The target was a nonstructural protein from an unclassified Microvirus, or possibly one domain of it. Its site was a face of strands bearing tyrosine, methionine and threonine side chains, bordered by a helix and an acidic loop.

Target sequence: MTKYLYAIHDKLAGIYSAPFALNPKTAQRTFDFMAKERNEQDCKDQRIVYLGMYDDETGTIVMTDTITEVYDLEKEWGRKHEN

Starting minibinder, 90 residues: NHRDLTFEEAQEVIDEIVEVLEEAFKEIEEELETLEDVFRALKRFKESERGKRELKAVAEKYNIPEFEAVPLSNHAANRLHKRLARRRAQ

Structure prediction before any mutation:
């Protein structure tokens, strides 16, 4: 099965969390849950980035050449608190 | 409703997305000099009505969630950039 590797990037500290693998069927719910758990300061400093894909049958990892943002916690915190 | 992709099938989806992006970016190909240029174009494509429609069509073809096409499109953008770089080196 193909899983997708993500990390939390703390933009203030300039560091990336340990990578975590998500099932594509539930990944969006996991991102939304992470946004709900975090306070304002963490959301301002943090984003979720995509790292690569993972074959859970062979342990093969294919990294993307460029780390890309897939979920901006600061933007979602601001959106949720406008109304 | 959605199926799990094998790793080989995920590679096939990426290759199909490469063709989608190449066609979509054909008219701006000369402006896509760096990997950052290609990813900037990809971001605009993902936000556009055309991009949403075309990525949804790929996801429907392979019976995967629409948001699974998003990470696969990042790999497709990498491959497209390498393709364009090779063309310029010739």
């Amino acid at each position: 099965m193909t899983k997708y590797l993500y990390a939390i990037h703390d933009k203030l500290a300039g560091i990336y969390s340990a990578p975590f693998a998500l099932n594509p069927k539930t990944a969006q719910r996991t991102f939304d849950f992470m946004a709900k758990e975090r306070n304002e300061q963490d959301c301002k400093d943090q984003r979720i980035v995509y790292l690569g894909m993972y074959d859970d049958e062979t342990g093969t990892i294919v990294m993307t050449d460029t780390i890309t943002e897939v979920y901006d916690l600061e933007k979602e915190w601001g959106r949720k608190h406008e109304n | 409703n959605h199926r799990d992709l094998t790793f080989e099938e995920a590679q096939e989806v990426i290759d199909e997305i490469v063709e989608v992006l190449e066609e979509a970016f054909k008219e701006i190909e000369e402006e896509l000099e760096t990997l950052e240029d290609v990813f900037r174009a990809l971001k605009r494509f993902k936000e556009s009505e055309r991009g949403k429609r075309e990525l949804k069509a790929v996801a429907e073809k392979y019976n995967i969630p629409e948001f699974e096409a998003v990470p696969l499109s990042n790999h497709a953008a990498n491959r497209l950039h390498k393709r364009l770089a090779r063309r310029r080196a010739q």

Nothing was measured in a lab: every structure was predicted, and every effect was judged by computation. All swaps were in the binder, each set made on the parent sequence, the best design up to that point.

Trial 1 combined phenylalanine 7 to isoleucine, alanine 10 to leucine, glutamate 68 to asparagine and lysine 82 to leucine. The calculation disfavored it. Phe7 had lain across the target's Thr2, Met53, Tyr54, Asp55, Thr60 and Val62. The variant could not be placed reliably, so its contacts were unknown.

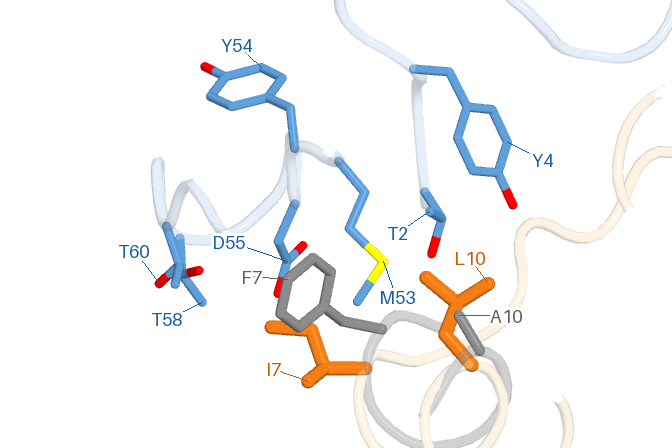
Phenylalanine 7 to isoleucine and alanine 10 to leucine, overlaid on the parent pose near target Thr2 and Met53, with old side chains gray, new ones orange and target residues blue. Dashes in these pictures mark polar contacts in a single prediction; the text counts only contacts that most of the models share.

Trial 2, phenylalanine 7 to glutamine, glutamate 68 to histidine and histidine 75 to arginine, was also disfavored. His75 had hydrogen-bonded to the target's Tyr50 and rested against its Val62. A long, charged arginine may have fitted poorly there, but no dependable pose emerged to show it.

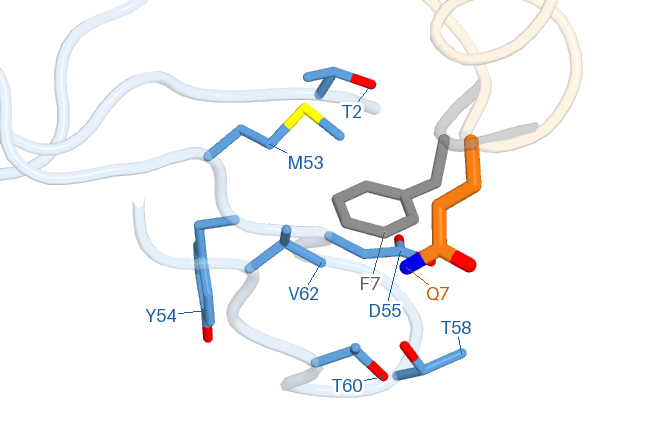
Phenylalanine 7 to glutamine, overlaid on the parent pose near target Met53, Tyr54 and Val62.

Trial 3 swapped threonine 6 to valine, leucine 72 to isoleucine and lysine 82 to glutamine, and the calculation went against it. Leu72 had leaned on the target's Tyr4, while Thr6 had bonded to its Thr2 through the backbone. The binding mode became uncertain, and the old contacts did not explain why.

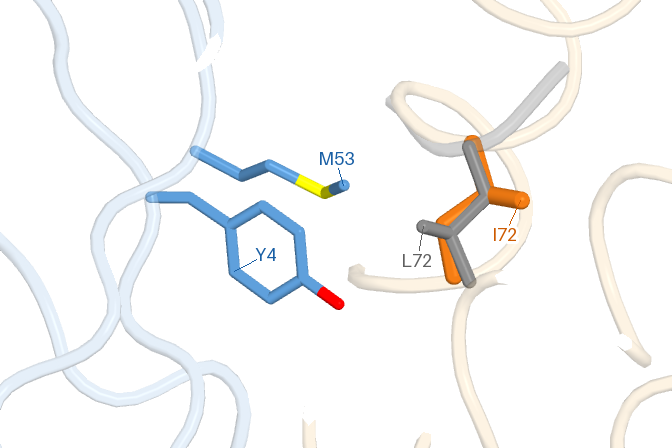
Leucine 72 to isoleucine, overlaid on the parent pose near target Tyr4 and Met53.

Trial 4 tried phenylalanine 7 to isoleucine, phenylalanine 67 to leucine, leucine 72 to methionine and asparagine 78 to isoleucine. This set was disfavored and found no settled position. It removed aromatic rings beside the target's Met53 and Lys25 and put a nonpolar group where Asn78 had met the target's Asp65; any of these might have mattered.

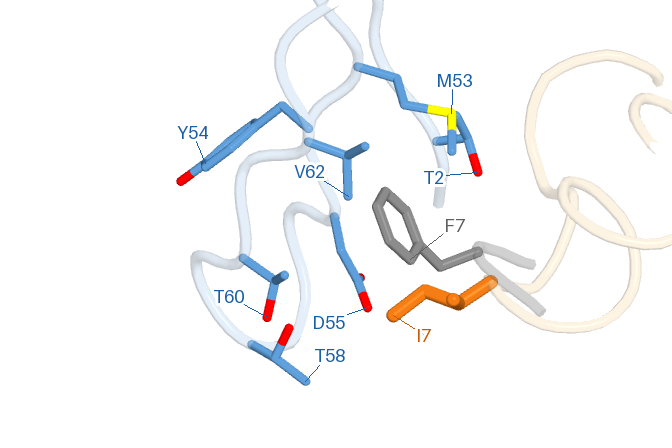
Phenylalanine 7 to isoleucine, overlaid on the parent pose near target Thr2, Met53 and Val62.

In trial 5, leucine 5 to tyrosine and asparagine 74 to glutamine were disfavored together. Leu5 had paired its backbone with the target's Thr2, and Asn74 had hydrogen-bonded to the target's Thr68. A longer amide might have overshot that partner, though the new pose was too uncertain to tell.

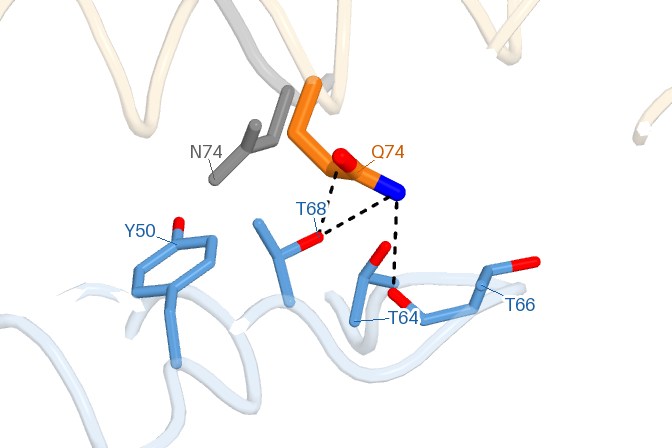
Asparagine 74 to glutamine, with target Tyr50, Thr64 and Thr68.

Trial 6 paired isoleucine 14 to leucine with glutamate 68 to asparagine, and the calculation again preferred the parent. Ile14 had touched the target's Met53, and Glu68 its Tyr4 and Pro24. Shorter asparagine may have lost that reach, but the variant had no trustworthy placement.

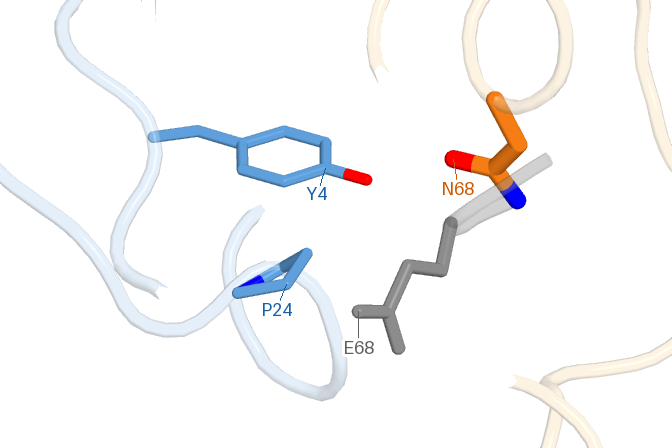
Glutamate 68 to asparagine, with target Tyr4 and Pro24.

Trial 7 made leucine 5 to threonine, asparagine 74 to threonine and lysine 82 to asparagine. It was disfavored, with its pose unresolved. Lys82 had only grazed the target's Asp65, whereas the other swaps altered residues hydrogen-bonded to the target's Thr2 and Thr68.

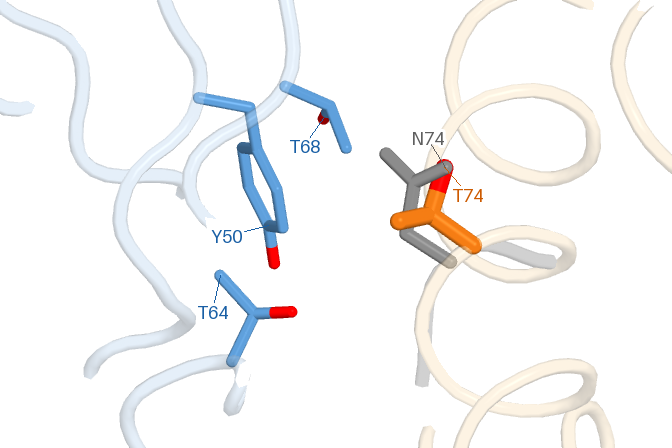
Asparagine 74 to threonine, overlaid on the parent pose near target Tyr50 and Thr68.

Trial 8, phenylalanine 7 to tyrosine with isoleucine 14 to histidine, was disfavored by the calculation. Both swaps added polar groups where hydrocarbon had covered the target's Met53, a possible cost that the unreliable pose could not confirm. The starting design remained the parent sequence.

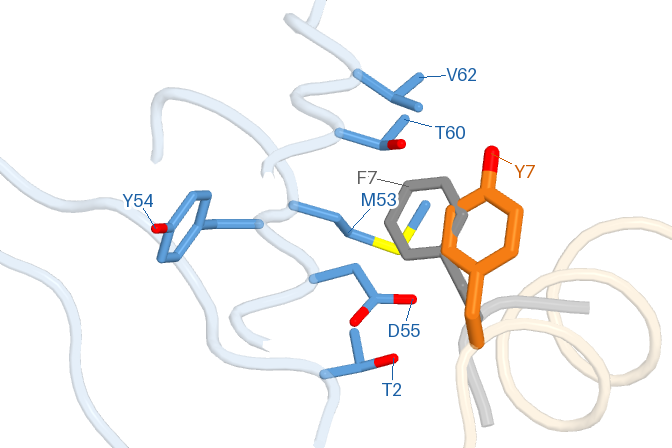
Phenylalanine 7 to tyrosine, with target Met53, Tyr54 and Asp55.

Trial 9 swapped asparagine 78 to aspartate. The calculation strongly favored it, and it became the parent sequence. Asn78 had simply rested against the target's Asp65. Asp78 kept that contact and hydrogen-bonded to the target's Thr64 and the backbone of Asp65. Carboxylates accept hydrogen bonds well from hydroxyls and backbone amides, which apparently outweighed the nearby like charge. Elsewhere, the binder's Phe67 reached the target's Phe31.

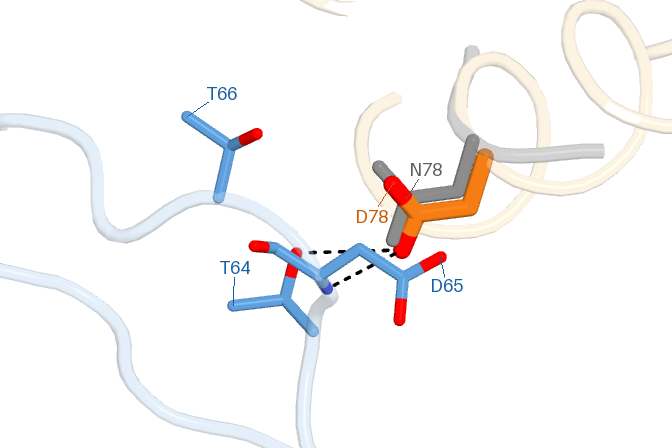
Asparagine 78 to aspartate, with target Thr64, Asp65 and Thr66.

In trial 10, phenylalanine 7 to methionine and proline 71 to leucine were favored and carried forward. Met7 stayed on the target's Met53 and Asp55 but gave up its Tyr54 and Val62. Leu71 added the target's Tyr6 to the Tyr4 and Tyr50 that proline had touched. Better coverage of these rings, or removing proline from a helix, may have helped, though neither swap was tested alone. Asp78 lost its bond to the target's Thr64.

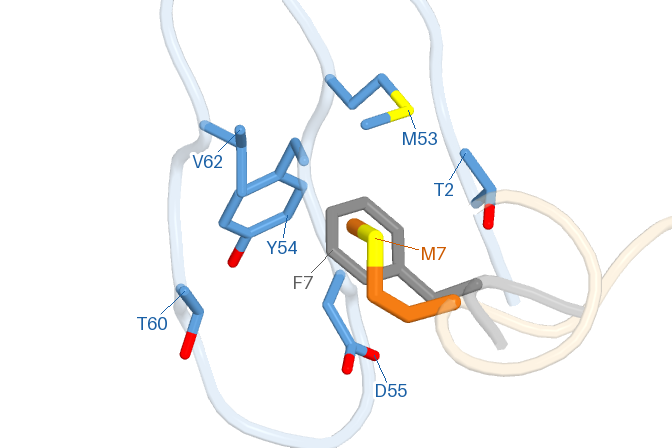
Phenylalanine 7 to methionine, with target Met53, Tyr54, Asp55 and Val62.

Trial 11, histidine 75 to threonine, was strongly disfavored. Threonine kept the hydrogen bond to the target's Tyr50 but lost the ring's packing against Tyr50, Met53, Val62 and Thr64. As a lone swap, it suggested that this position needed to fill space as well as offer a polar atom.

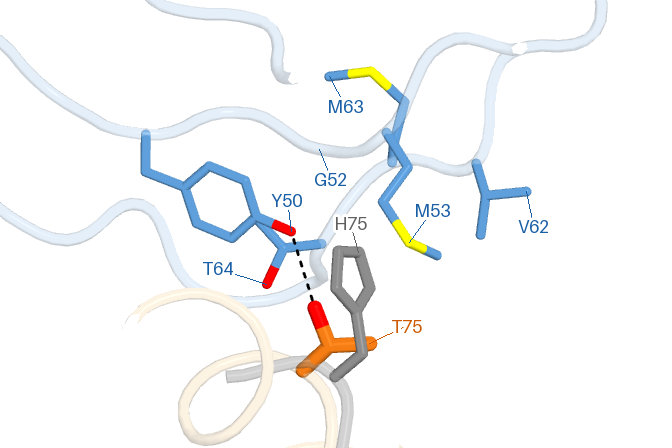
Histidine 75 to threonine, with target Tyr50, Met53, Val62 and Thr64.

Trial 12 combined histidine 2 to proline, tyrosine 62 to histidine and proline 65 to isoleucine. The calculation favored it, making it the parent sequence. Ile65 extended the old contact with the target's Lys25 to its Pro24, a plausible nonpolar gain. Pro2 kept a backbone bond to that lysine but lost histidine's packing, and the binder's Asp4 formed a salt bridge to it. Binder position 62 made no lasting target contact before or after.

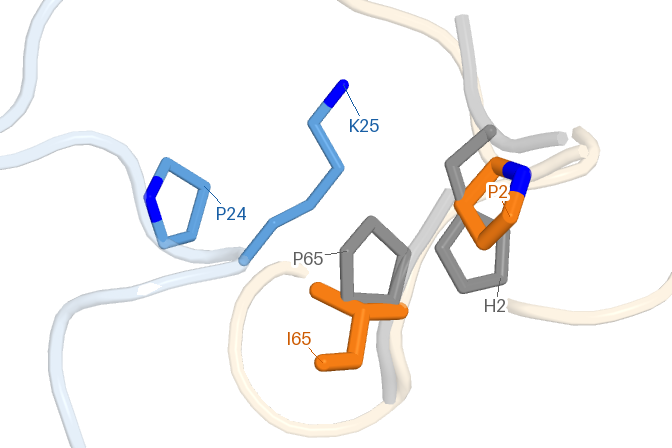
Proline 65 to isoleucine and histidine 2 to proline, with target Pro24 and Lys25.

Trial 13 swapped threonine 6 to histidine and methionine 7 to serine, a pair the calculation heavily disfavored. Thr6 had touched the target's Met1, and both residues had backbone bonds to its Thr2. Serine was probably too small to cover the target's Met53, but without a credible pose neither swap could be singled out.

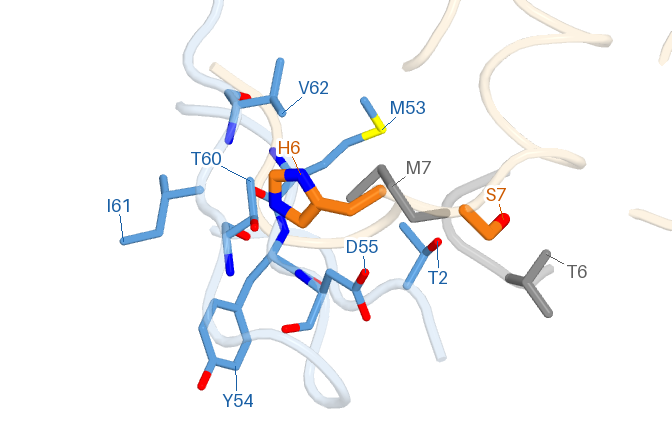
Threonine 6 to histidine and methionine 7 to serine, overlaid on the parent pose near target Thr2 and Met53.

Trial 14 brought isoleucine 14 to leucine, leucine 35 to arginine, leucine 71 to serine and leucine 72 to valine. The set was favored and became the parent sequence. Leu14 stayed on the target's Met53. Arg35 traded contact with the target's Asp65 for a hydrogen bond to its Thr66. Ser71 left the target's Tyr4, stayed against Tyr50 and hydrogen-bonded to Tyr6, while Val72 touched both Tyr4 and Met53. The new polar pairings may have repaid the lost bulk, though the credit could not be divided.

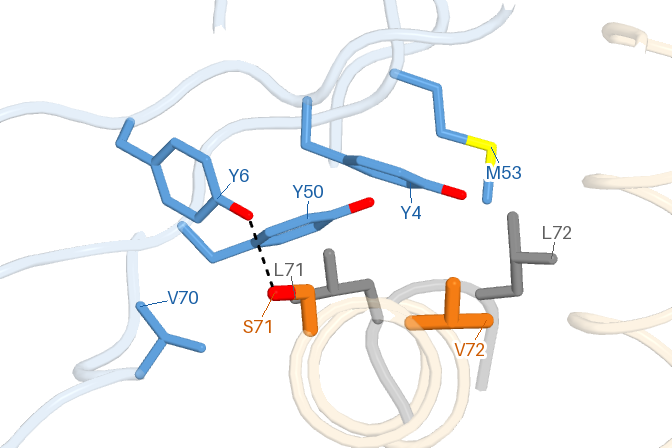
Leucine 71 to serine and leucine 72 to valine, with target Tyr4, Tyr6, Tyr50 and Met53.

Trial 15 tried methionine 7 to phenylalanine, valine 72 to alanine, asparagine 74 to serine and aspartate 78 to glutamate. It was strongly disfavored. Phe7 gained the target's Thr60 and Val62, but Ala72 lost the target's Met53. Ser74 kept a bond to the target's Thr68 while losing Tyr50, Val70 and the Glu69 backbone. Glu78 held the target loop's backbone but dropped aspartate's bond to the Thr66 side chain. Together these losses seemed to outweigh the larger ring's coverage.

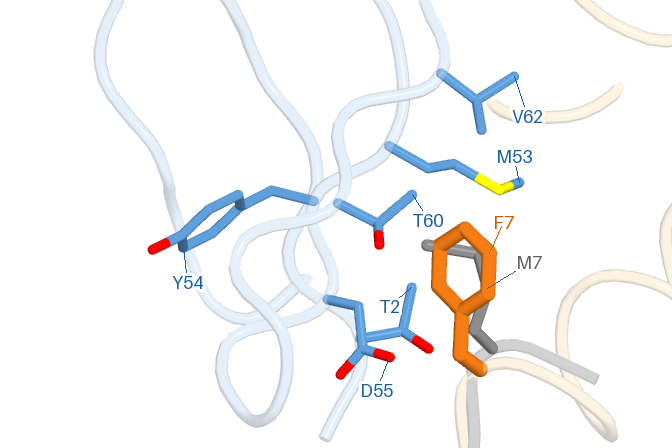
Methionine 7 to phenylalanine, with target Met53, Thr60 and Val62.

In trial 16, proline 2 to tyrosine, threonine 6 to leucine, arginine 35 to serine and isoleucine 65 to tryptophan were sharply disfavored. The parent's Pro2 and Ile65 had flanked the target's Lys25, where large rings may have been crowded, and serine probably could not match arginine's reach to the target's Thr66. The pose was too doubtful to check either idea.

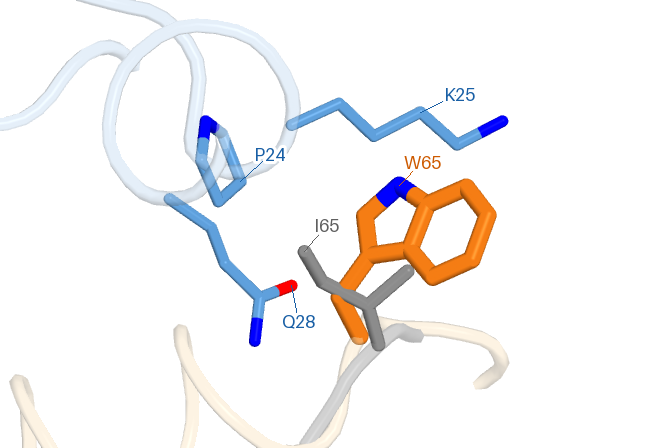
Isoleucine 65 to tryptophan, overlaid on the parent pose near target Pro24, Lys25 and Gln28.

Trial 17 made leucine 14 to alanine, phenylalanine 39 to leucine, phenylalanine 67 to tyrosine and aspartate 78 to glutamate. The calculation disfavored it by a wide margin. Ala14 lost the target's Met53, Leu39 lost its Thr68, and Glu78 again missed the Thr66 side-chain bond. Tyr67 hydrogen-bonded to the target's Tyr6 and kept Ala27, but gave up Gln28, Phe31 and Tyr71. The new bond apparently could not repay these combined losses.

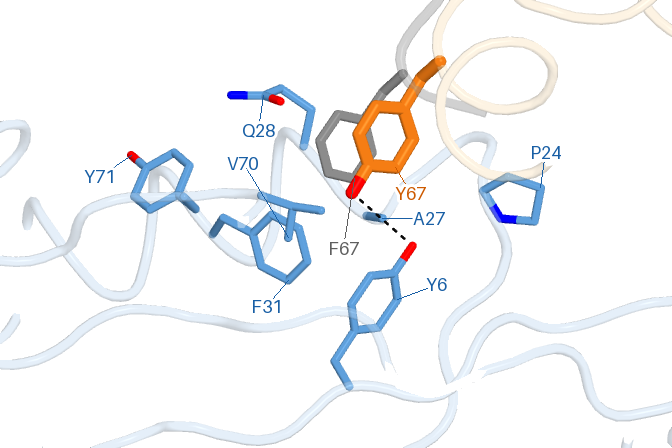
Phenylalanine 67 to tyrosine, with target Tyr6, Ala27, Phe31 and Tyr71.

The best design came from trial 14 and retained the earlier swaps of trials 9, 10 and 12, except that serine replaced Leu71. The calculation strongly favored it over the start and predicted its interface confidently.

Final sequence: NPRDLTMEEAQEVLDEIVEVLEEAFKEIEEELETREDVFRALKRFKESERGKRELKAVAEKHNIIEFEAVSVSNHAADRLHKRLARRRAQ

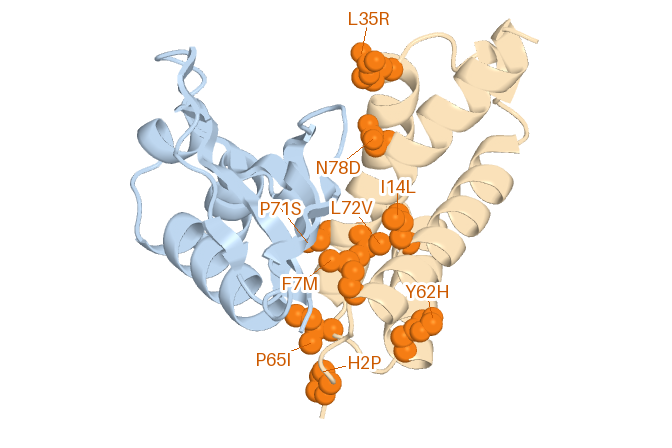
The whole final complex, with the target pale blue, the binder pale orange and side chains changed from the start as orange spheres.

For this target, the predictions favored a short carboxylate at binder position 78, bonded into the target's Thr64 to Thr66 loop, and a space-filling histidine at 75 against the target's Tyr50 and Val62. These positions had the only single-swap evidence.

The combined swaps pointed to nonpolar side chains at binder positions 7, 14 and 72 around the target's Met53, with backbone bonds from positions 5 to 7 to its Thr2. The preferred design set Phe67 among the target's Tyr6, Phe31 and Tyr71, Ile65 by its Pro24, and Phe39 by its Thr66 and Thr68. Polar partners completed the interface: binder Glu68 for target Tyr4, Ser71 for Tyr6, Asn74 for Thr68 and Arg35 for Thr66.

The clearest thing to avoid was shrinking His75 to threonine. Less certainly, the predictions discouraged small or polar residues over the target's Met53, large rings beside its Lys25, tyrosine at binder position 67 and glutamate at 78.